A nanobody against a DUF4176 domain from Eubacteriales

A leucine on one strand of the target is the landmark of this site, offering a binder both a greasy side chain to pack against and a backbone to hydrogen-bond with. The target is a DUF4176 domain-containing protein from Eubacteriales, and the binder is a nanobody. All structures and binding effects described here come from computation, and none has been measured.

The target sequence: MKLYPIGTIVHLKGIAHPIMIIGFYQVYEEKVYEYVGVPYPTGIVSTNSMMAFRPPLIEALLAKGYEDENAKKLDRAMDRIVSGISAMHKKEAV

The starting nanobody: EVQLVESGGGLVQAGGSLRLSCVASGITISDRTLAWYRQPPGNERDWVATINTRQEVYADSVKGRFTVSRDNAKNTLYLQMNSLEPEDTATYYCWDAGSNIWGQGTLVTVSS

In silico complex, binder last:
């Protein structure tokens, strides 16, 4: 799954502030969220600025982050990690 | 007071082209994040394209066919629409992110 690079600024449905993507694949309450973001432009200024979200919540792109070969390598690495986690879960199933 | 006024909509045949304009007042567009949205008849408003100080980004449905640009001297945002399809029929709106102000819209109808 191709994800927007870190630094991408989006408008999320129902969220008043723009959100900047800062990370990927957060597990919260046994659910996987493809994105982690913070409010733009304020960033992390208080105790719980970070928000996990999934691609369908994205309403619009305001700016696309920097993307080079390192970002592509990360995408490939994340795909392998996510696939490996899925294989482990199948192996442990009764 | 921020105002955005769209124009350039009309009836065009499939495969044709049209350029929309959005004239701004109350802001200087040169350092703003501005976007085009469209609302097809009976549907929700969909994002089309965004322009900021560094780049233009597009919804997948319009990539390669639509181009967003601006003319700072005229304080005007443009949307060049090429290879139009009947599915592009909608009211097109411009939007200023900083003020959260919308234009009144301009209707584009693409006939088959």
């Amino acid at each position: 799954m191709k994800l927007y690079p870190i630094g991408t600024i989006v408008h999320l449905k129902g969220i008043a502030h723009p959100i900047m993507i800062i990370g990927f694949y957060q597990v919260y309450e046994e659910k996987v969220y493809e994105y982690v973001g913070v409010p733009y432009p304020t960033g992390i200024v208080s105790t719980n600025s970070m928000m996990a979200f999934r691609p369908p919540l994205i309403e619009a792109l305001l700016a696309k982050g920097y993307e080079d070969e390192n970002a592509k390598k990360l995408d490939r690495a994340m795909d392998r990690i996510v696939s490996g986690i899925s294989a482990m879960h199948k192996k442990e199933a009764v | 007071e921020v105002q955005l006024v769209e124009s350039g909509g009309g009836l065009v045949q499939a495969g044709g082209s049209l350029r929309l304009s959005c004239v701004a007042s109350g802001i200087t567009i040169s350092d703003r994040t501005l976007a085009w949205y469209r609302q097809p008849p009976g549907n929700e408003r969909d994002w089309v394209a965004t322009i900021n100080t560094r780049q233009e980004v597009y919804a997948d449905s319009v990539k390669g066919r639509f181009t967003v640009s601006r003319d700072n001297a005229k304080n005007t945002l443009y949307l060049q629409m090429n290879s139009l399809e009947p599915e592009d029929t909608a009211t097109y709106y411009c939007w200023d992110a900083g003020s959260n102000i919308w234009g009144q819209g301009t209707l584009v109808t693409v006939s088959s």

Residues are numbered sequentially along each chain, without an antibody numbering scheme. The landmark is target Leu62. In the starting model, binder Thr33 in CDR1, Thr50 in CDR2 and Trp95 in CDR3 all rest against it, while framework Trp47 covers target Ala60 and Leu61. Binder Thr50, Asn52 and Gln55 hydrogen-bond to the target backbone at Leu61, Leu62 and Lys64, respectively. Every mutation below is made in the binder, on the best design so far, called the incumbent.

The first variant changes Ala97 to Ser in CDR3, and predicted binding is enhanced. The alanine has no consistent contact with the target, whereas the serine grazes target Leu62. So light a touch hardly explains the gain, although a hydroxyl adds polarity with little extra bulk. The Ser97 design becomes the incumbent.

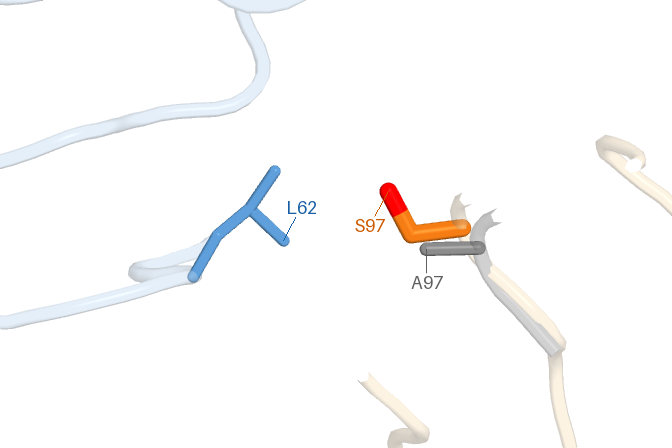
Ala97 to Ser beside target Leu62, with the old side chain gray, the new one orange and target residues blue, as in all the close-ups. The close-ups each come from a single predicted structure, whose polar contacts are dashed; a bond that most other predictions lack is treated as absent in the text.

Given Thr53 to Ser in CDR2 together with Ser97 to Phe, computed binding drops sharply. Thr53 has no stable contact to lose, while the phenylalanine puts a large ring where serine only brushes target Leu62. The model no longer places the binder with confidence, and this pair alone cannot show which mutation is responsible.

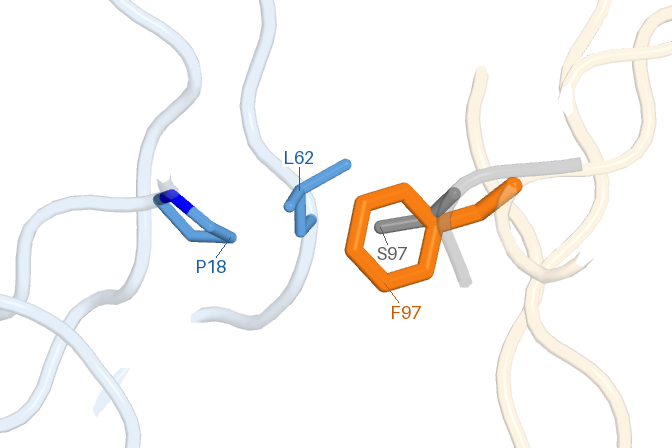
Ser97 to Phe, with target Pro18 and Leu62.

For the Val57 to Arg variant, in CDR2, the interface is predicted to bind far worse. Valine lies against target Leu61, a simple hydrophobic pairing, and with arginine no reliable pose emerges. A long, charged side chain is presumably a poor partner for that leucine.

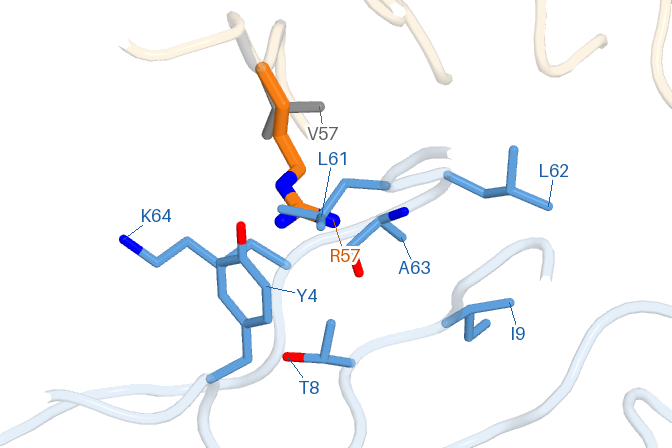
Val57 to Arg, laid onto the earlier pose near target Leu61, Ala63 and Lys64.

After Thr33 to Ile and Ser97 to Gln, the binder is expected to show a large loss in affinity relative to the incumbent. Both original residues touch target Leu62, and both replacements are bigger. The docking becomes uncertain, so there are no new contacts by which to tell their effects apart.

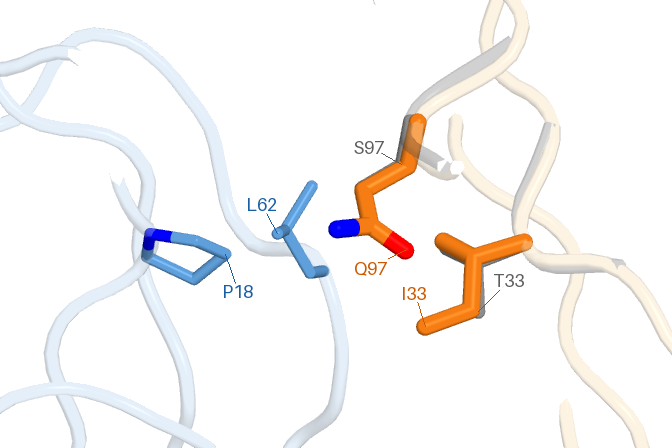
Thr33 to Ile and Ser97 to Gln, laid onto the earlier pose by target Pro18 and Leu62.

Ser97 to Phe, now on its own, seems to hurt predicted binding badly. The light contact with target Leu62 again gives way to an unsettled pose. Phenylalanine is therefore enough to produce the kind of loss seen earlier alongside Ser53, perhaps because this edge of the interface has no room for a rigid ring.

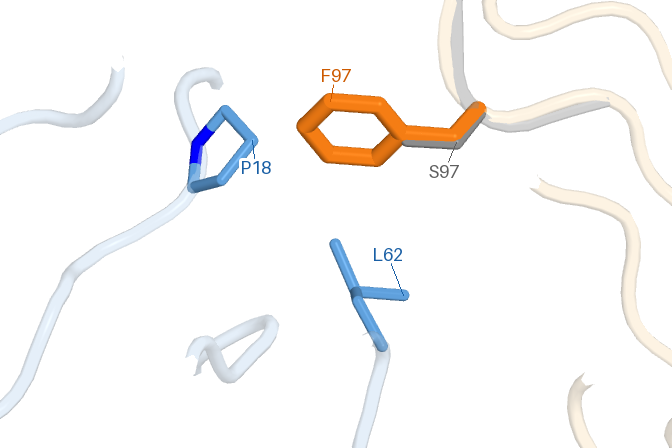
Ser97 to Phe, laid onto the earlier pose by target Pro18 and Leu62.

The variant combining Thr33 to Ser and Thr50 to Tyr probably binds much less strongly, according to the model, which finds no convincing arrangement. Both threonines pack against target Leu62, and Thr50 also bonds to the backbone of target Leu61. Serine removes a methyl group, while tyrosine carries its hydroxyl much farther out on a bulky ring. Either could disturb the fit.

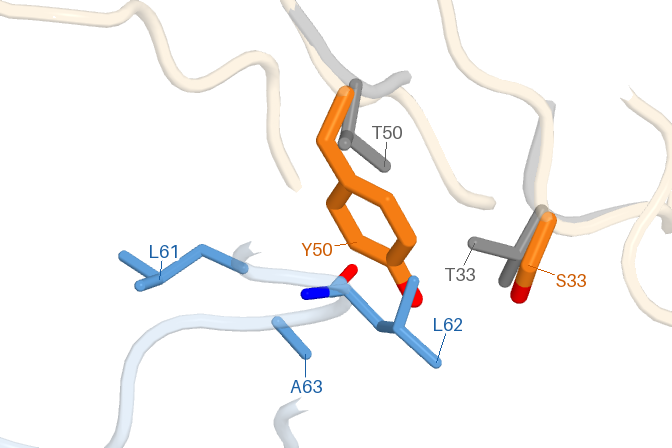
Thr33 to Ser and Thr50 to Tyr, laid onto the earlier pose along target Leu61, Leu62 and Ala63.

With Gln55 to Trp in CDR2 and Ser97 to Pro, predicted binding is greatly diminished. Gln55 lies along target Ala63 and Lys64 and hydrogen-bonds to the lysine's backbone. Tryptophan replaces its flexible amide with a broad ring, and proline constrains the CDR3 backbone. No dependable pose remains, and the two effects cannot be separated.

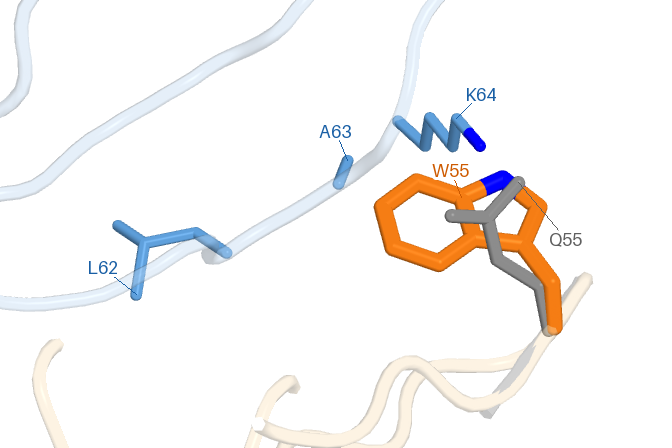
Gln55 to Trp, laid onto the earlier pose beside target Leu62, Ala63 and Lys64.

Given Asn52 to Gln and Ser97 to Thr, modelled binding falls steeply, and the binder's position becomes doubtful. Each mutation adds just one carbon. Glutamine may overreach the hydrogen bond that Asn52 makes to the backbone of target Leu62, or the branch of threonine may crowd the same leucine's surroundings.

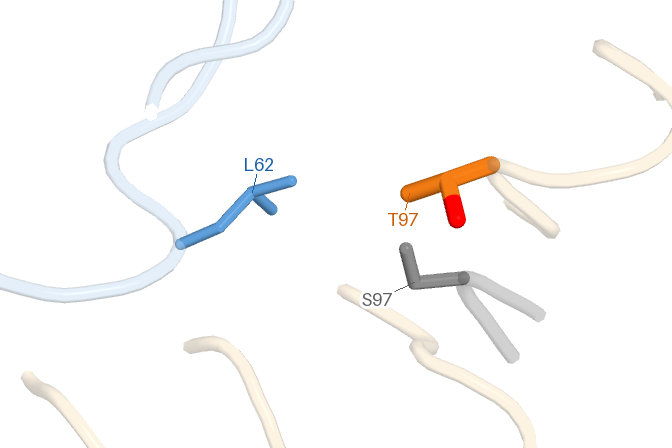
Ser97 to Thr beside target Leu62.

For the variant pairing Thr33 to Ile with Thr50 to Ser, the interface is predicted to bind better. Isoleucine keeps the packing on target Leu62 with a wholly nonpolar side chain. Serine keeps both its contact with that leucine and the bond to the backbone of target Leu61. Elsewhere, framework Tyr37 of the binder gains a hydrogen bond to target His11.

Growth at one position may complement shrinkage at the other, but neither mutation can be credited alone. Ile33 is evidently tolerable here, which casts suspicion on Gln97 in the earlier pairing. The new incumbent carries Ile33, Ser50 and Ser97.

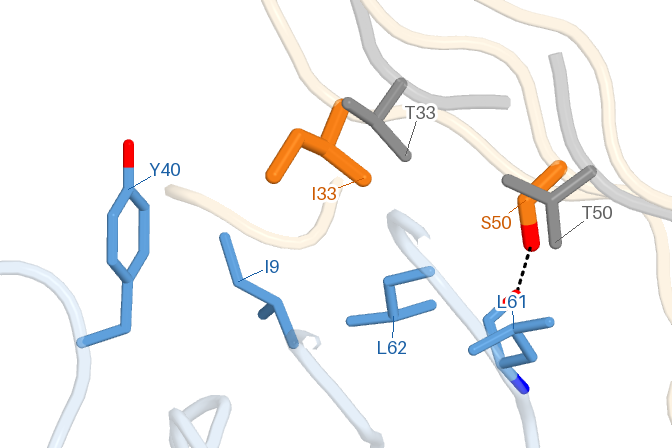
Thr33 to Ile and Thr50 to Ser, with target Ile9, Tyr40, Leu61 and Leu62.

After Ile33 to Ser and Trp95 to Phe, the expected affinity is far below the incumbent's, and the model cannot settle on a complex. Ile33 rests on target Leu62, and Trp95 now spans target His11 and Leu62. Both replacements are smaller, so together they plausibly strip away too much of the leucine's nonpolar cover.

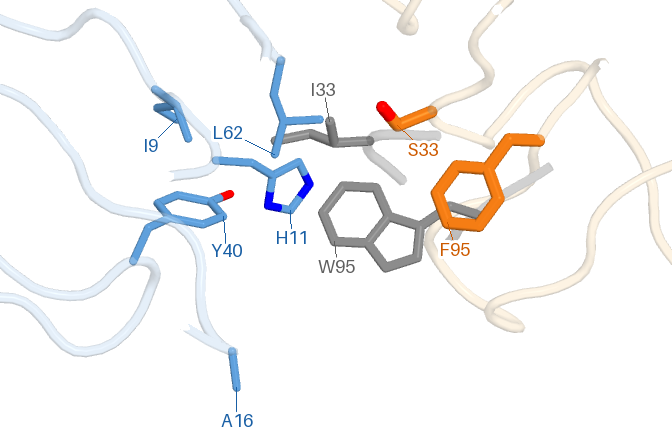
Ile33 to Ser and Trp95 to Phe, with target Ile9, His11, Tyr40 and Leu62.

Ser97 to Gln with Asn100 to Asp, both in CDR3, appears very damaging to computed binding. In the incumbent, Ser97 skims target Pro18 and Leu62, and Asn100 leans on target Ala16. The variant has no trustworthy pose. Aspartate brings a charge next to a nonpolar residue, but Gln97 has already appeared in one large loss and could account for this one too.

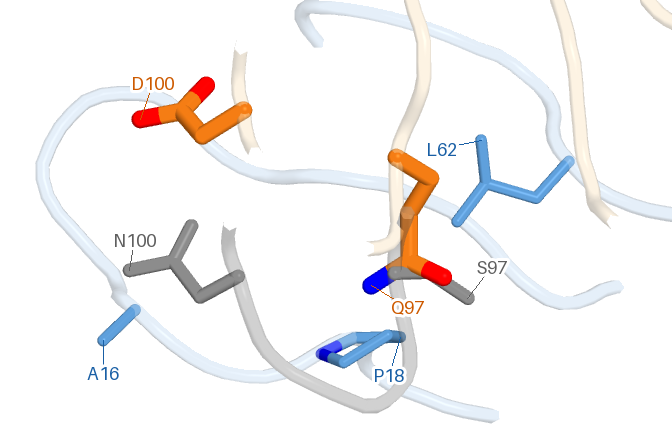
Ser97 to Gln and Asn100 to Asp, with target Ala16, Pro18 and Leu62.

The variant with Ile33 to Thr and Val57 to Thr is likely, by prediction, to bind much more weakly. Thr33 still packs on target Leu62, and Thr57 keeps its contact with target Leu61 and even adds a hydrogen bond to that residue's backbone. However, binder Tyr37 loses its packing on target Ala60, and binder Arg54 loses a bond to the backbone of target Lys64. The new bond apparently does not repay these losses and the increased polarity beside the two leucines.

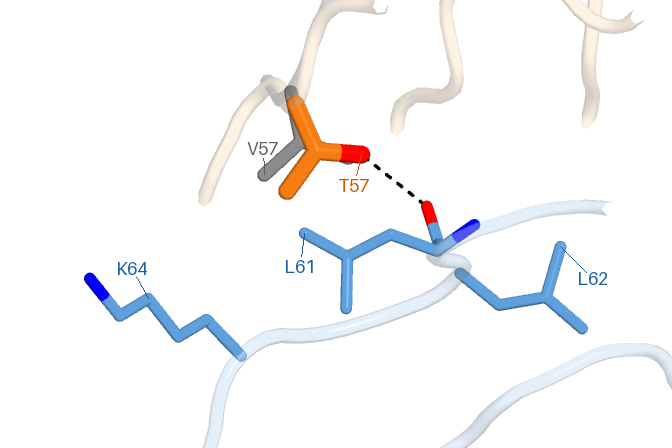
Val57 to Thr, with target Leu61, Leu62 and Lys64.

With Asn52 to Arg, predicted binding is severely weakened. The asparagine bonds to the backbone of target Leu62, whereas the arginine variant cannot be docked with any certainty. Taken with the earlier glutamine pairing, this suggests that the position needs a short polar group and cannot readily house a longer one.

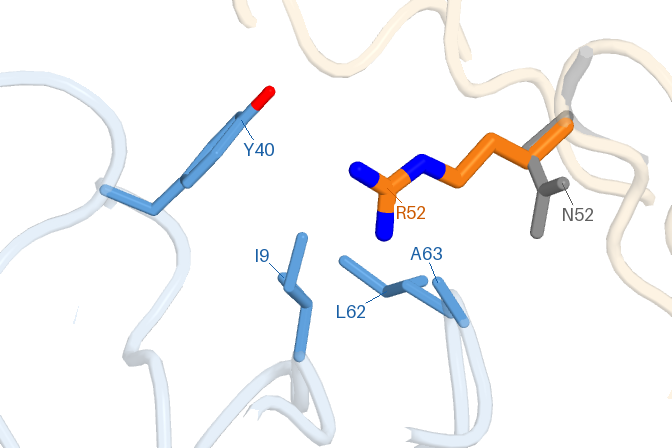
Asn52 to Arg, laid onto the earlier pose among target Ile9, Tyr40, Leu62 and Ala63.

Given Ser97 to Leu, computed binding declines markedly, leaving no well-defined pose. Leucine might seem a natural partner for target Pro18 and Leu62, which the serine only grazes. Like phenylalanine, though, it is much larger, and limited space may matter more here than matching hydrophobic character.

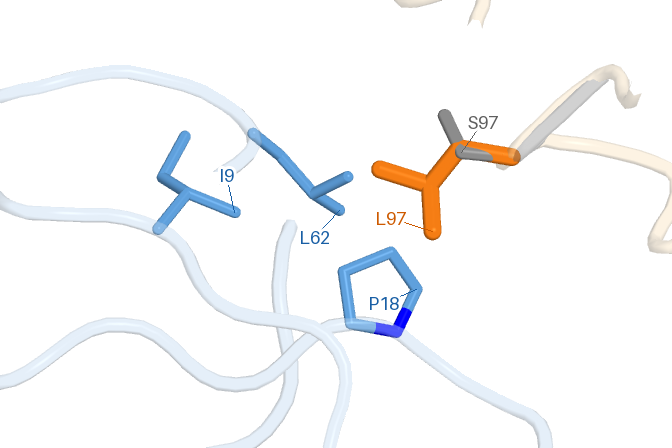
Ser97 to Leu, laid onto the earlier pose near target Ile9, Pro18 and Leu62.

For the Ser97 to Arg variant, the modelled interface binds far worse. Arginine turns the serine's faint touch on target Pro18 and Leu62 into real packing, but contacts shift elsewhere. Binder Tyr37 gives up its bond to target His11 and its packing on target Ala60, bonding to target Glu59 instead, and binder Arg54 loses the backbone of target Lys64. The flexible side chain seems to find room only by displacing the rest of the binder.

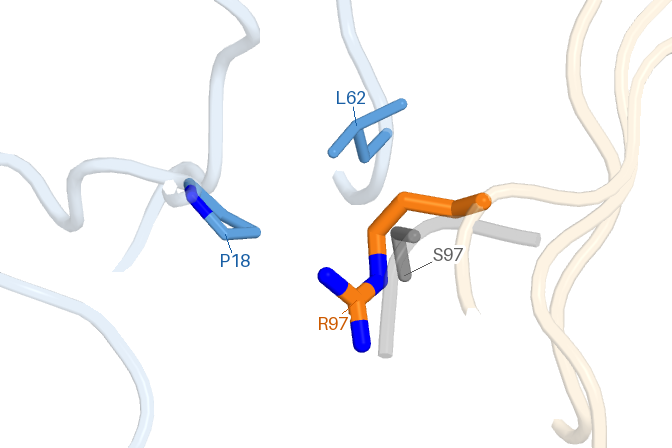
Ser97 to Arg, with target Pro18 and Leu62.

After Ile33 to Phe and Ser97 to Lys, the model predicts a heavy loss in affinity and gives no credible placement. Both mutations add bulk at positions that touch target Leu62. Lysine fits the pattern of large residues faring poorly at position 97, so the result says little about Phe33 itself.

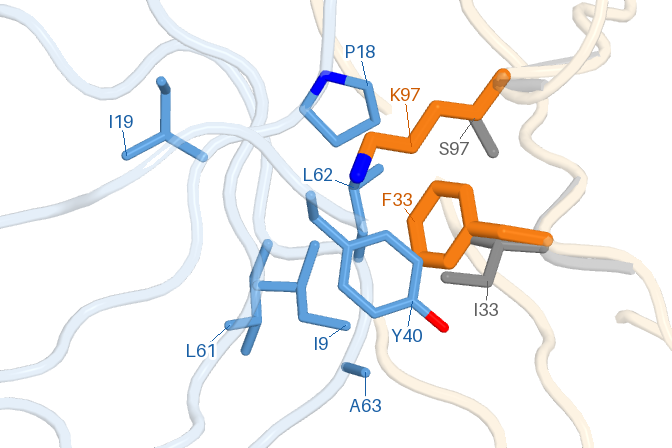
Ile33 to Phe and Ser97 to Lys, laid onto the earlier pose near target Ile9, Pro18, Tyr40 and Leu62.

Ile33 to Met together with Val57 to Leu seems to help predicted binding. Where isoleucine packs only on target Leu62, the longer, unbranched methionine also reaches target Ile9, Pro18 and Tyr40. Leu57 keeps the contact with target Leu61 and extends to Ala63. In the binder framework, Arg45 gains packing on target Glu59 and Trp102 on target His11. Both mutations broaden nonpolar contact, though their separate shares are unknown, and both are retained.

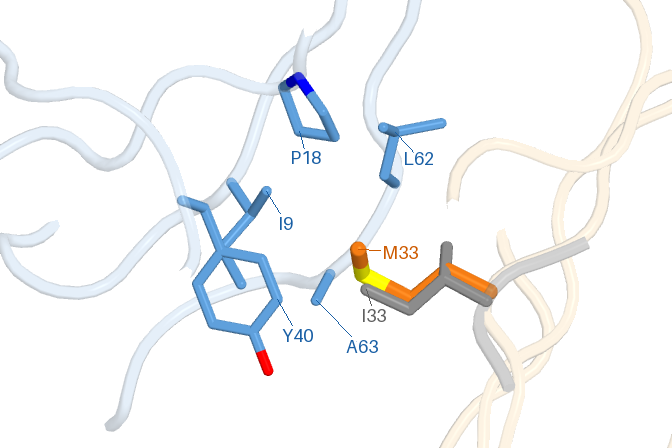
Ile33 to Met among target Ile9, Pro18, Tyr40, Leu62 and Ala63.

This variant is the best design overall. It differs from the start by Met33, Ser50, Leu57 and Ser97, has a confidently modelled interface and is predicted to bind far better.

The final sequence: EVQLVESGGGLVQAGGSLRLSCVASGITISDRMLAWYRQPPGNERDWVASINTRQELYADSVKGRFTVSRDNAKNTLYLQMNSLEPEDTATYYCWDSGSNIWGQGTLVTVSS

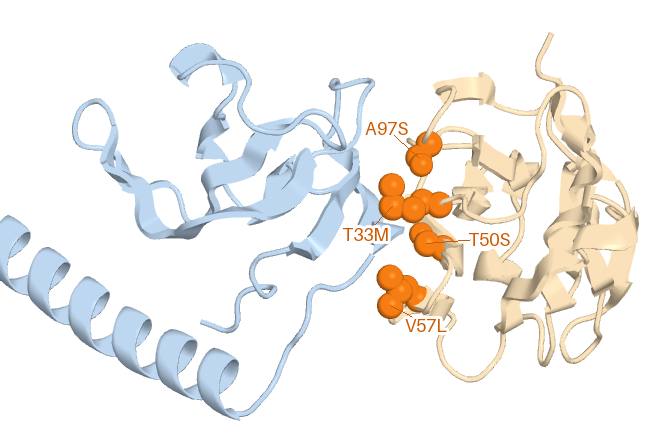
The whole final complex, with the target pale blue, the binder pale orange and side chains that differ from the start as orange spheres.

The predictions favor a binder that covers the target's nonpolar side chains while bonding to the backbone beside them. At binder position 33 they favor a long, flexible hydrophobic residue that reaches from target Leu62 to Ile9, Pro18 and Tyr40, and at 57 an aliphatic one over target Leu61 and Ala63. Binder Trp95 and Trp47 supply broad aromatic cover for target Leu62 and Leu61. Short polar residues suit binder positions 50 and 52, which bond to the backbone of those leucines, while binder Arg54 and Gln55 hold the backbone of target Lys64. The framework contributes too, with Tyr37 bonding to target His11 and Arg45 forming a salt bridge with target Glu59, although neither is tested by mutation.

The predictions argue against bulk at binder position 97, where serine does best, and against lengthening Asn52 or putting arginine at 57. They also disfavor making positions 33 and 57 polar together. An added local contact is not enough when contacts elsewhere on the interface are lost with it.